# Designing a minibinder for a Clostridium RpiR regulator

The target is an RpiR-family transcriptional regulator from Clostridium, possibly a single domain of it.

Target sequence: MKSIFLRLYEAQDIASETEKAVIGYLLKNPEDVMNLNVRELADKTFSSPSTIIRMCQRVGFEGYKDFRQTMIYEIASKNNKRDNEIEDVSQYDSISEIIKKVTYKNIASLEETMNLVDDETLEKCVEIIDNAKNICLYGIGASLCVARDAYLKFLRLNKQCTINDDLHSQLLQAKNMNSNDVGIVISYSGYTVEMIECMRIMKENNVPLIAITRNTPSIVAKLGDYVLYIPSTEPTFRSAAMVSRMAQLNIIDLLFTALMNREYEKSLKVIRNNSIEKS

Starting binder: SEEFSEEEREEAREAEDALRQYLERGLFNEGAEYLIEYAEEEFEDFEEVQELAEELEEKVEAAR

Predicted starting complex, target first:
Amino acid sequence: MKSIFLRLYEAQDIASETEKAVIGYLLKNPEDVMNLNVRELADKTFSSPSTIIRMCQRVGFEGYKDFRQTMIYEIASKNNKRDNEIEDVSQYDSISEIIKKVTYKNIASLEETMNLVDDETLEKCVEIIDNAKNICLYGIGASLCVARDAYLKFLRLNKQCTINDDLHSQLLQAKNMNSNDVGIVISYSGYTVEMIECMRIMKENNVPLIAITRNTPSIVAKLGDYVLYIPSTEPTFRSAAMVSRMAQLNIIDLLFTALMNREYEKSLKVIRNNSIEKS
Amino acid sequence: SEEFSEEEREEAREAEDALRQYLERGLFNEGAEYLIEYAEEEFEDFEEVQELAEELEEKVEAAR
């Protein structure tokens, strides 16, 4: 389930002017919801209870009470996560501490990724990938490694896949894509210039775009037609790169498994035929 | 409060870095326009982002 804050952010695109004012207030003052009923919030935002209820319904809640309870829960969960999070790795850690800290950070990241993934969004992504003439995978640095993992997995399902490891080749591929293809773009920050450049060309060619990026607003998320979110980690977190890579790989495994299950009998036969036999 | 969260500050820094890369690499194209529009809308309260977006916009206009 998407974060309520991201759902509010996205709702601004379709909200009325008065609803935008309520959304803006809540994004800047999220904890005020703890102490405000619908009338008090309406007064603070120079709106009406009916405007607030419509906003809540737009983001998928029955009304303000349901919305408020969910928002309070997410704020409390965020605070408890900070208080109960496994400590980051330290230069002073023993081998035993390193084993525990790294492993538990990855487990926590995978659990958070499970909670971020939207069933409907994943299903749509799988359908687009399944029907695509060519699957074009994009990433740089560590994200290119994740793209390579996806490439190998999709090849086992006898999919037409392309991956390029330099910007010039990536741009050339994007120029030759069309609406029968799919672009899968992996950018943790959501601001990777090379990915923005590839995405602009793919958008010009009406290519469906799937973005894999952190759970915060970003230009890569804005340019994507579908976004599969992974947890956002603090920039000073020593294990952040490991944790983000593991979450990205989990998204790839979700896509691969869902794709395989859609064509179970066909995919199983193809995998057997393409397997490298042990001697 | 109305103070920026650490996450909001990080997002602004990422946007600044992307704008600077566009300027430094001379990428005065439609990608710059997407980034400018995004930065102007999403970071209106961040003076540094707005200044970089304006500079990039001037370069894009000059390149037309």

All structures and binding effects here are computed, not measured.

## Candidate 1

Problem: How does Y38F, in the binder's second helix, compare with the starting design?

Solution: It is predicted to improve binding greatly and becomes the reference. Tyr38 lay against target Tyr191, Ser218, Ile219 and Lys222, hydrogen-bonding to the Ser218 backbone. Phe38 gives up that bond but keeps the packing and adds target Pro217. This largely nonpolar patch seems to prefer a ring without a hydroxyl.

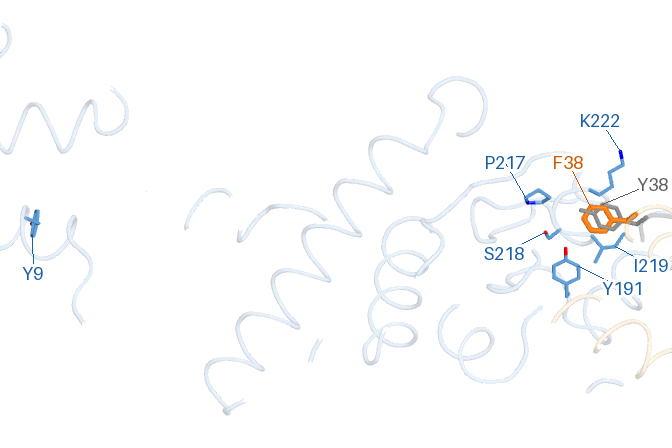
Y38F near Tyr191, Pro217 and Ile219, with the old side chain gray, the new one orange and target residues blue. Only one of the repeated predictions is pictured each time, with dashes for its possible hydrogen bonds; only those that persist from model to model count as bonds in the text.

## Candidate 2

Problem: What follows from Y22I/G31M/F38L?

Solution: The candidate ranks far worse, and no reliable pose emerges. In the reference, binder Tyr22 hydrogen-bonds to target Glu197, Gly31 grazes the same target helix, and Phe38 covers the Ile219 patch. Losing two rings while enlarging a glycine may spoil the fit, but no replacement can be singled out.

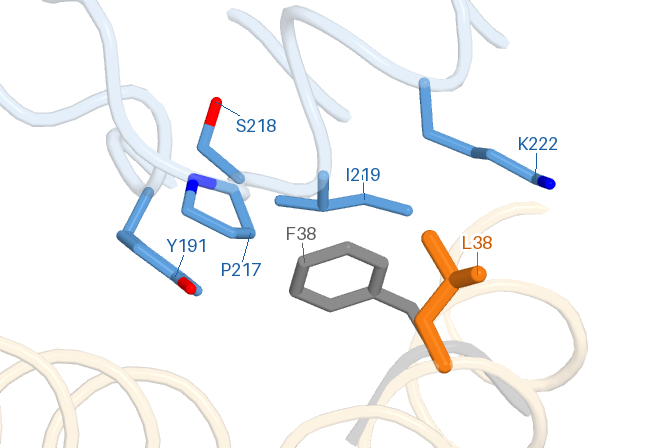
F38L laid onto the reference pose, near target Tyr191 and Ile219.

## Candidate 3

Problem: How does N29F/F38T/E42F fare?

Solution: It is predicted to impair binding severely, leaving the pose uncertain. Binder Asn29, in the loop between helices, hydrogen-bonded to target Glu197, which a phenylalanine side chain cannot do. Phe38 and Glu42 both touched target Pro217. Shrinking position 38 is a plausible but unisolated cause.

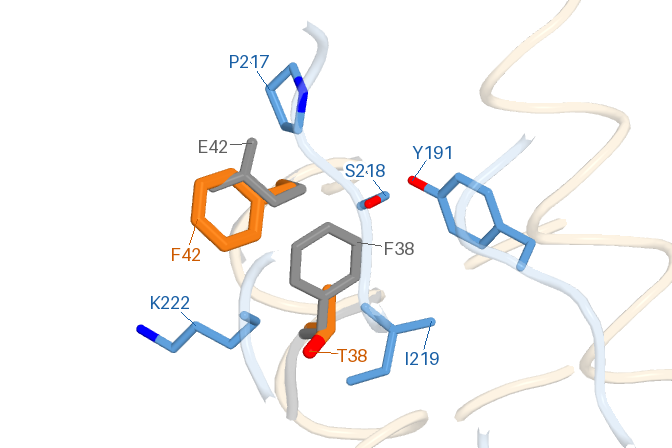
F38T/E42F laid onto the reference pose, near target Tyr191 and Pro217.

## Candidate 4

Problem: What does E14Q do in the binder's first helix?

Solution: The ranking is essentially unchanged, so the reference stays. Gln14 rests on target Tyr191 as Glu14 did, suggesting that this contact needs no charge.

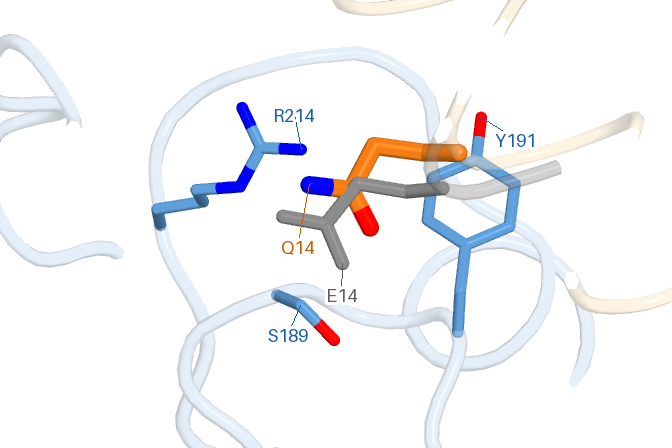
E14Q near target Tyr191 and Arg214.

## Candidate 5

Problem: Where does E6P/Y34F/E42D rank?

Solution: Far worse than the reference. Binder position 6 has no stable target contact either way, Phe34 keeps Tyr34's packing on target Arg200 and Leu223, and the shorter Asp42 only skims target Pro217. Binder Leu27 and Glu30 also lose contacts. Proline might disturb the first helix, but these modest shifts hardly explain so large a drop.

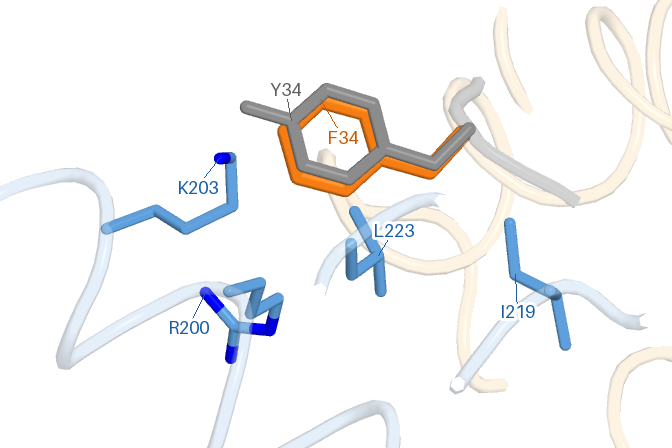
Y34F near target Arg200 and Leu223.

## Candidate 6

Problem: What happens with R25E, a charge reversal in the binder's first helix?

Solution: The replacement is predicted to impair binding. Arg25 formed a salt bridge with target Glu194, whereas Glu25 finds no lasting partner. Binder Gln21 gains a hydrogen bond to Glu194, apparently too little to replace the charge pair.

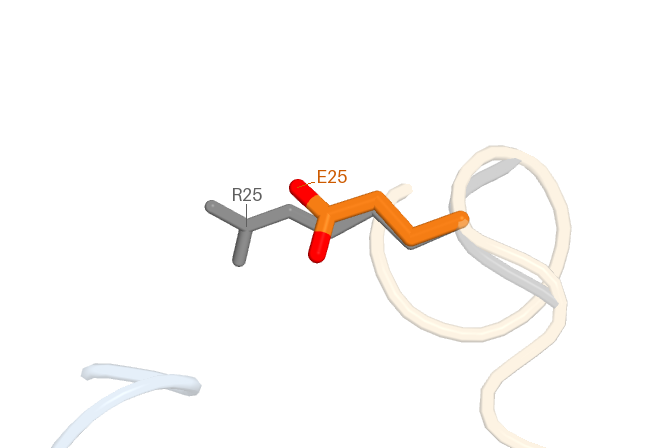
R25E, with no target residue near enough to draw.

## Candidate 7

Problem: How does E14N/A15S/F43Y compare?

Solution: It ranks worse. All three binder positions packed against target Tyr191. Asn14 still does, Ser15 scarcely reaches it, and Tyr43, in a loop, hydrogen-bonds to it instead. The ring may prefer nonpolar neighbors, though the individual effects are unresolved.

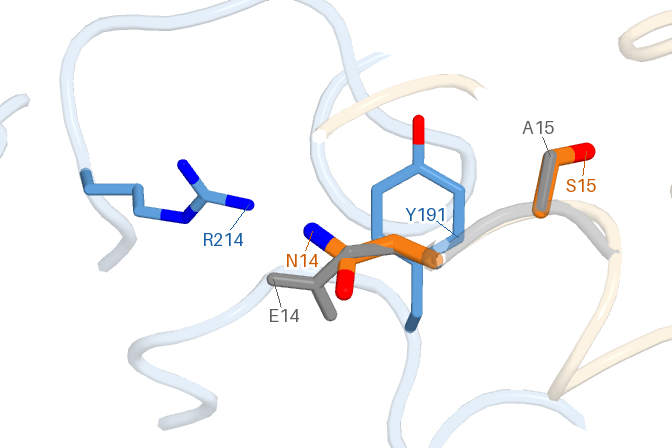
E14N/A15S near target Tyr191 and Arg214.

## Candidate 8

Problem: What is the effect of E11N/N29T?

Solution: The pair is predicted to improve binding and becomes the reference. In the binder's first helix, Glu11 simply leaned on target Thr216. Asn11 packs on target Tyr191 and hydrogen-bonds to Arg214 and the Pro217 backbone, as suits an amide that both donates and accepts. Thr29 keeps Asn29's bond to target Glu197 and contact with Arg200, and adds packing on Glu197. Either replacement could contribute.

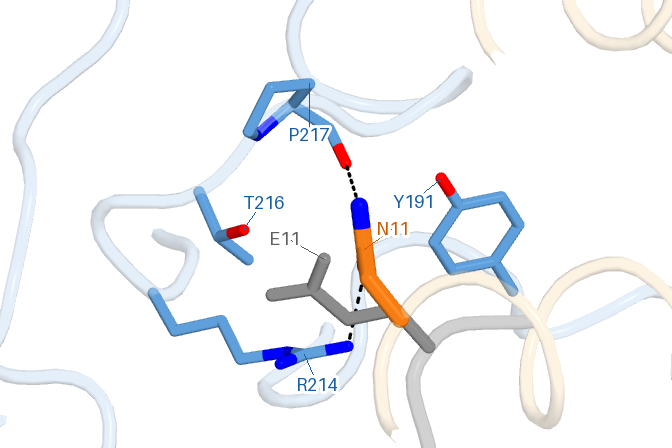
E11N near target Tyr191, Arg214 and Pro217.

## Candidate 9

Problem: How does G31T, in the binder's second helix, fare?

Solution: It ranks worse. Thr31 presses on target Ile196, Glu197 and Arg200, which Gly31 only brushed. However, binder Thr29 loses its hold on Glu197, and Tyr22 loses Ile196. The added bulk probably displaces more useful contacts.

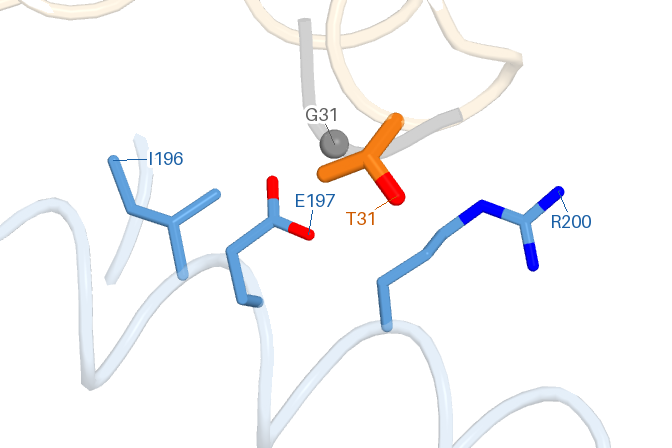
G31T near target Ile196, Glu197 and Arg200.

## Candidate 10

Problem: What comes of L27M/Y34E?

Solution: Predicted binding holds about level, and the reference stands. In the binder's loop, Leu27 hardly reached target Val193, while Met27 packs on Val193 and Glu197. Glu34 gives up Tyr34's contact with target Leu223 but forms a salt bridge with Arg200. Gains and losses may cancel.

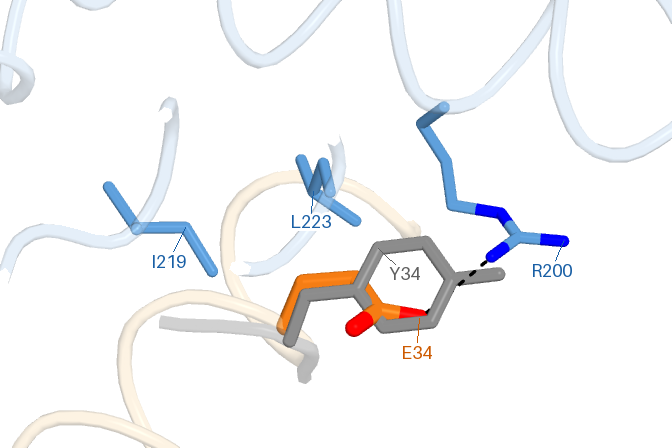
Y34E near target Arg200 and Leu223.

## Candidate 11

Problem: Where does N11E/T29N/F43L rank?

Solution: Worse than the reference. Binder Glu11 lacks Asn11's hydrogen bonds to target Arg214 and Pro217, Asn29 keeps the bond to target Glu197 but packs less, and Leu43 makes only glancing contact with target Tyr191. This fits the reversal of candidate 8, although losing the Phe43 ring may also matter.

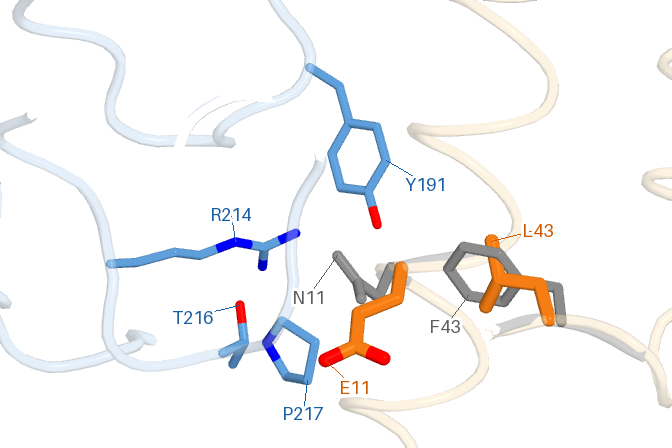
N11E/F43L near target Tyr191, Arg214 and Pro217.

## Candidate 12

Problem: What does L27M/L35F do?

Solution: It ranks about the same and is not kept. Binder Met27 again reaches target Val193 and Glu197. In the second helix, Phe35 adds target Ile196 to Leu35's contacts with Tyr191 and Ile219. Meanwhile binder Tyr22 loses Ile196 and Phe38 loses target Pro217, so the packing seems merely redistributed.

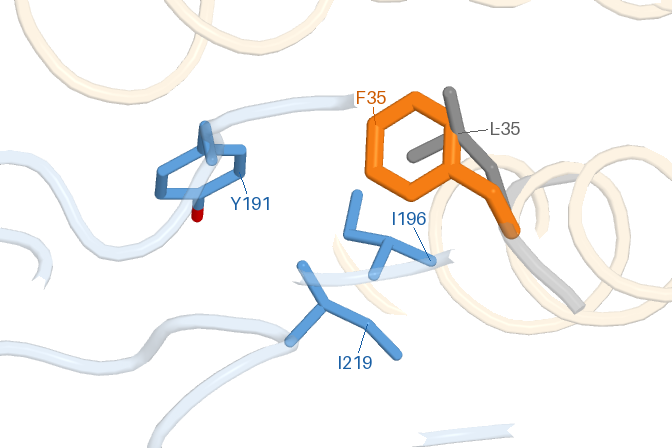
L35F near target Tyr191, Ile196 and Ile219.

## Candidate 13

Problem: How does the binder respond to N11F?

Solution: This replacement is predicted to impair binding. Phe11 lies against target Thr216 and Pro217 but cannot reproduce Asn11's hydrogen bonds to Arg214 and the Pro217 backbone. Together with the Glu11 results, this suggests that a compact, neutral polar group fits best.

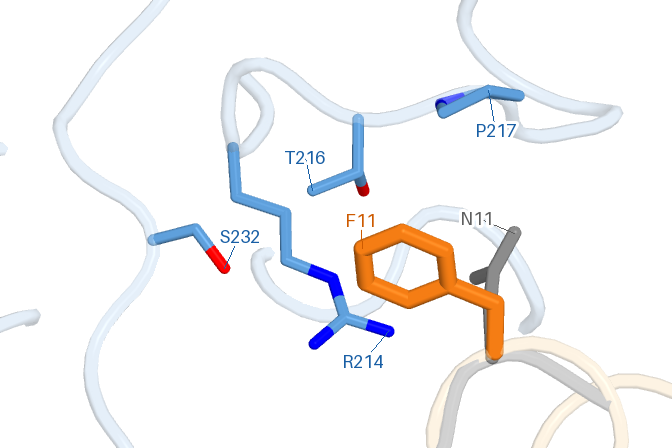
N11F near target Arg214, Thr216 and Pro217.

## Candidate 14

Problem: What is the effect of F38V?

Solution: The candidate ranks far worse. Binder Val38 retains target Tyr191 and Ile219 but loses Phe38's contacts with Pro217, Ser218 and Lys222. Being nonpolar is apparently not enough: the patch seems to need a broad ring, consistent with the earlier candidates carrying Leu38 or Thr38.

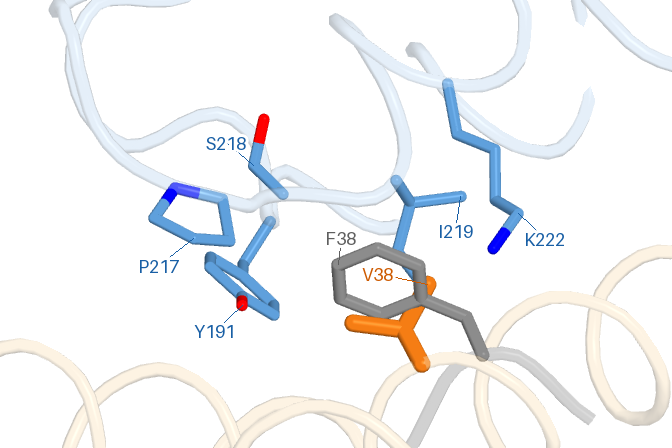
F38V near target Tyr191, Pro217, Ile219 and Lys222.

## Candidate 15

Problem: How does E42M/F43Y, at the end of the binder's second helix, compare?

Solution: The ranking barely moves, so the reference remains. Met42 keeps Glu42's contact with target Pro217 and adds target Tyr9, while Tyr43 trades Phe43's packing on target Tyr191 for a hydrogen bond. This hints that Tyr43 alone does not explain candidate 7.

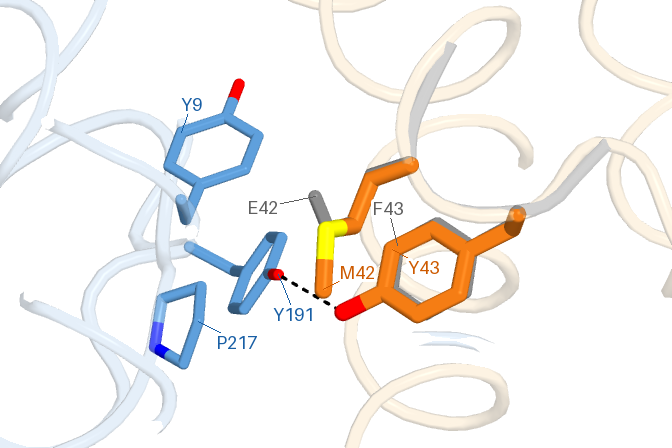
E42M/F43Y near target Tyr9, Tyr191 and Pro217.

## Candidate 16

Problem: What follows from S5T/E14Q/E30Q?

Solution: It ranks better and becomes the reference. Binder position 5 stays clear of the target, and Gln14 packs on target Tyr191 as before. Glu30 sat near the like-charged target Glu204, whereas neutral Gln30 lightly touches Arg200. Since E14Q alone made little difference earlier, relief of repulsion is a plausible, though unisolated, explanation.

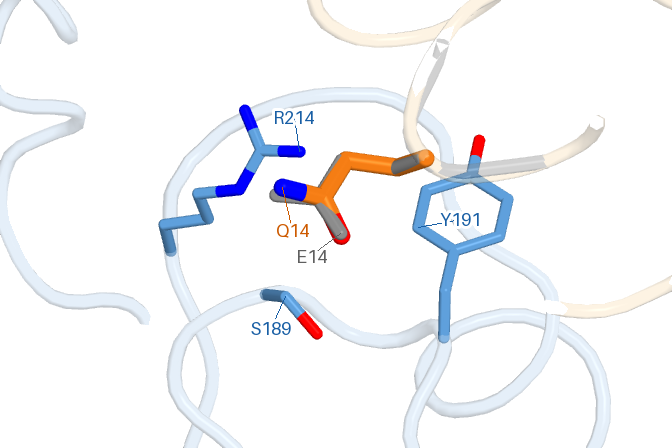
E14Q near target Ser189, Tyr191 and Arg214.

## What the target wants from a binder

The best design is candidate 16, which carries S5T/E11N/E14Q/N29T/E30Q/Y38F. It ranks far better than the start, and its interface is predicted with confidence.

Final binder: SEEFTEEERENARQAEDALRQYLERGLFTQGAEYLIEFAEEEFEDFEEVQELAEELEEKVEAAR

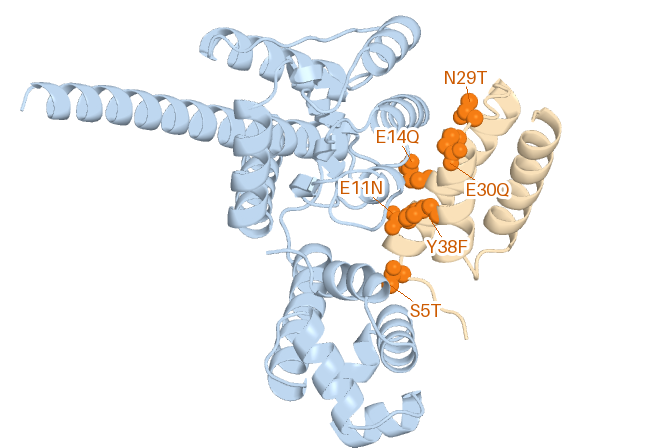
The final complex, with the target pale blue, the binder pale orange and side chains that differ from the start as orange spheres.

Above all, the predictions favor phenylalanine at binder position 38, spanning target Tyr191 and the stretch from Pro217 to Lys222. Binder Gln14, Ala15 and Phe43 also pack around Tyr191, and Leu35 meets target Ile219.

The polar contacts favor a small amide at binder position 11, which in the final model hydrogen-bonds to target Arg214 and Thr216, and a positive charge at 25, opposite target Glu194. The best design also uses Tyr22 and Thr29 to hydrogen-bond with target Glu197, and a neutral residue at 30. Binder positions 27, 34, 35 and 42 tolerate some paired replacements without predicted gain.

The predictions argue against smaller side chains or a hydroxyl at 38, an acid at 25, phenylalanine at 11 and added bulk at Gly31. Extra contacts seem to bring little when they displace existing ones.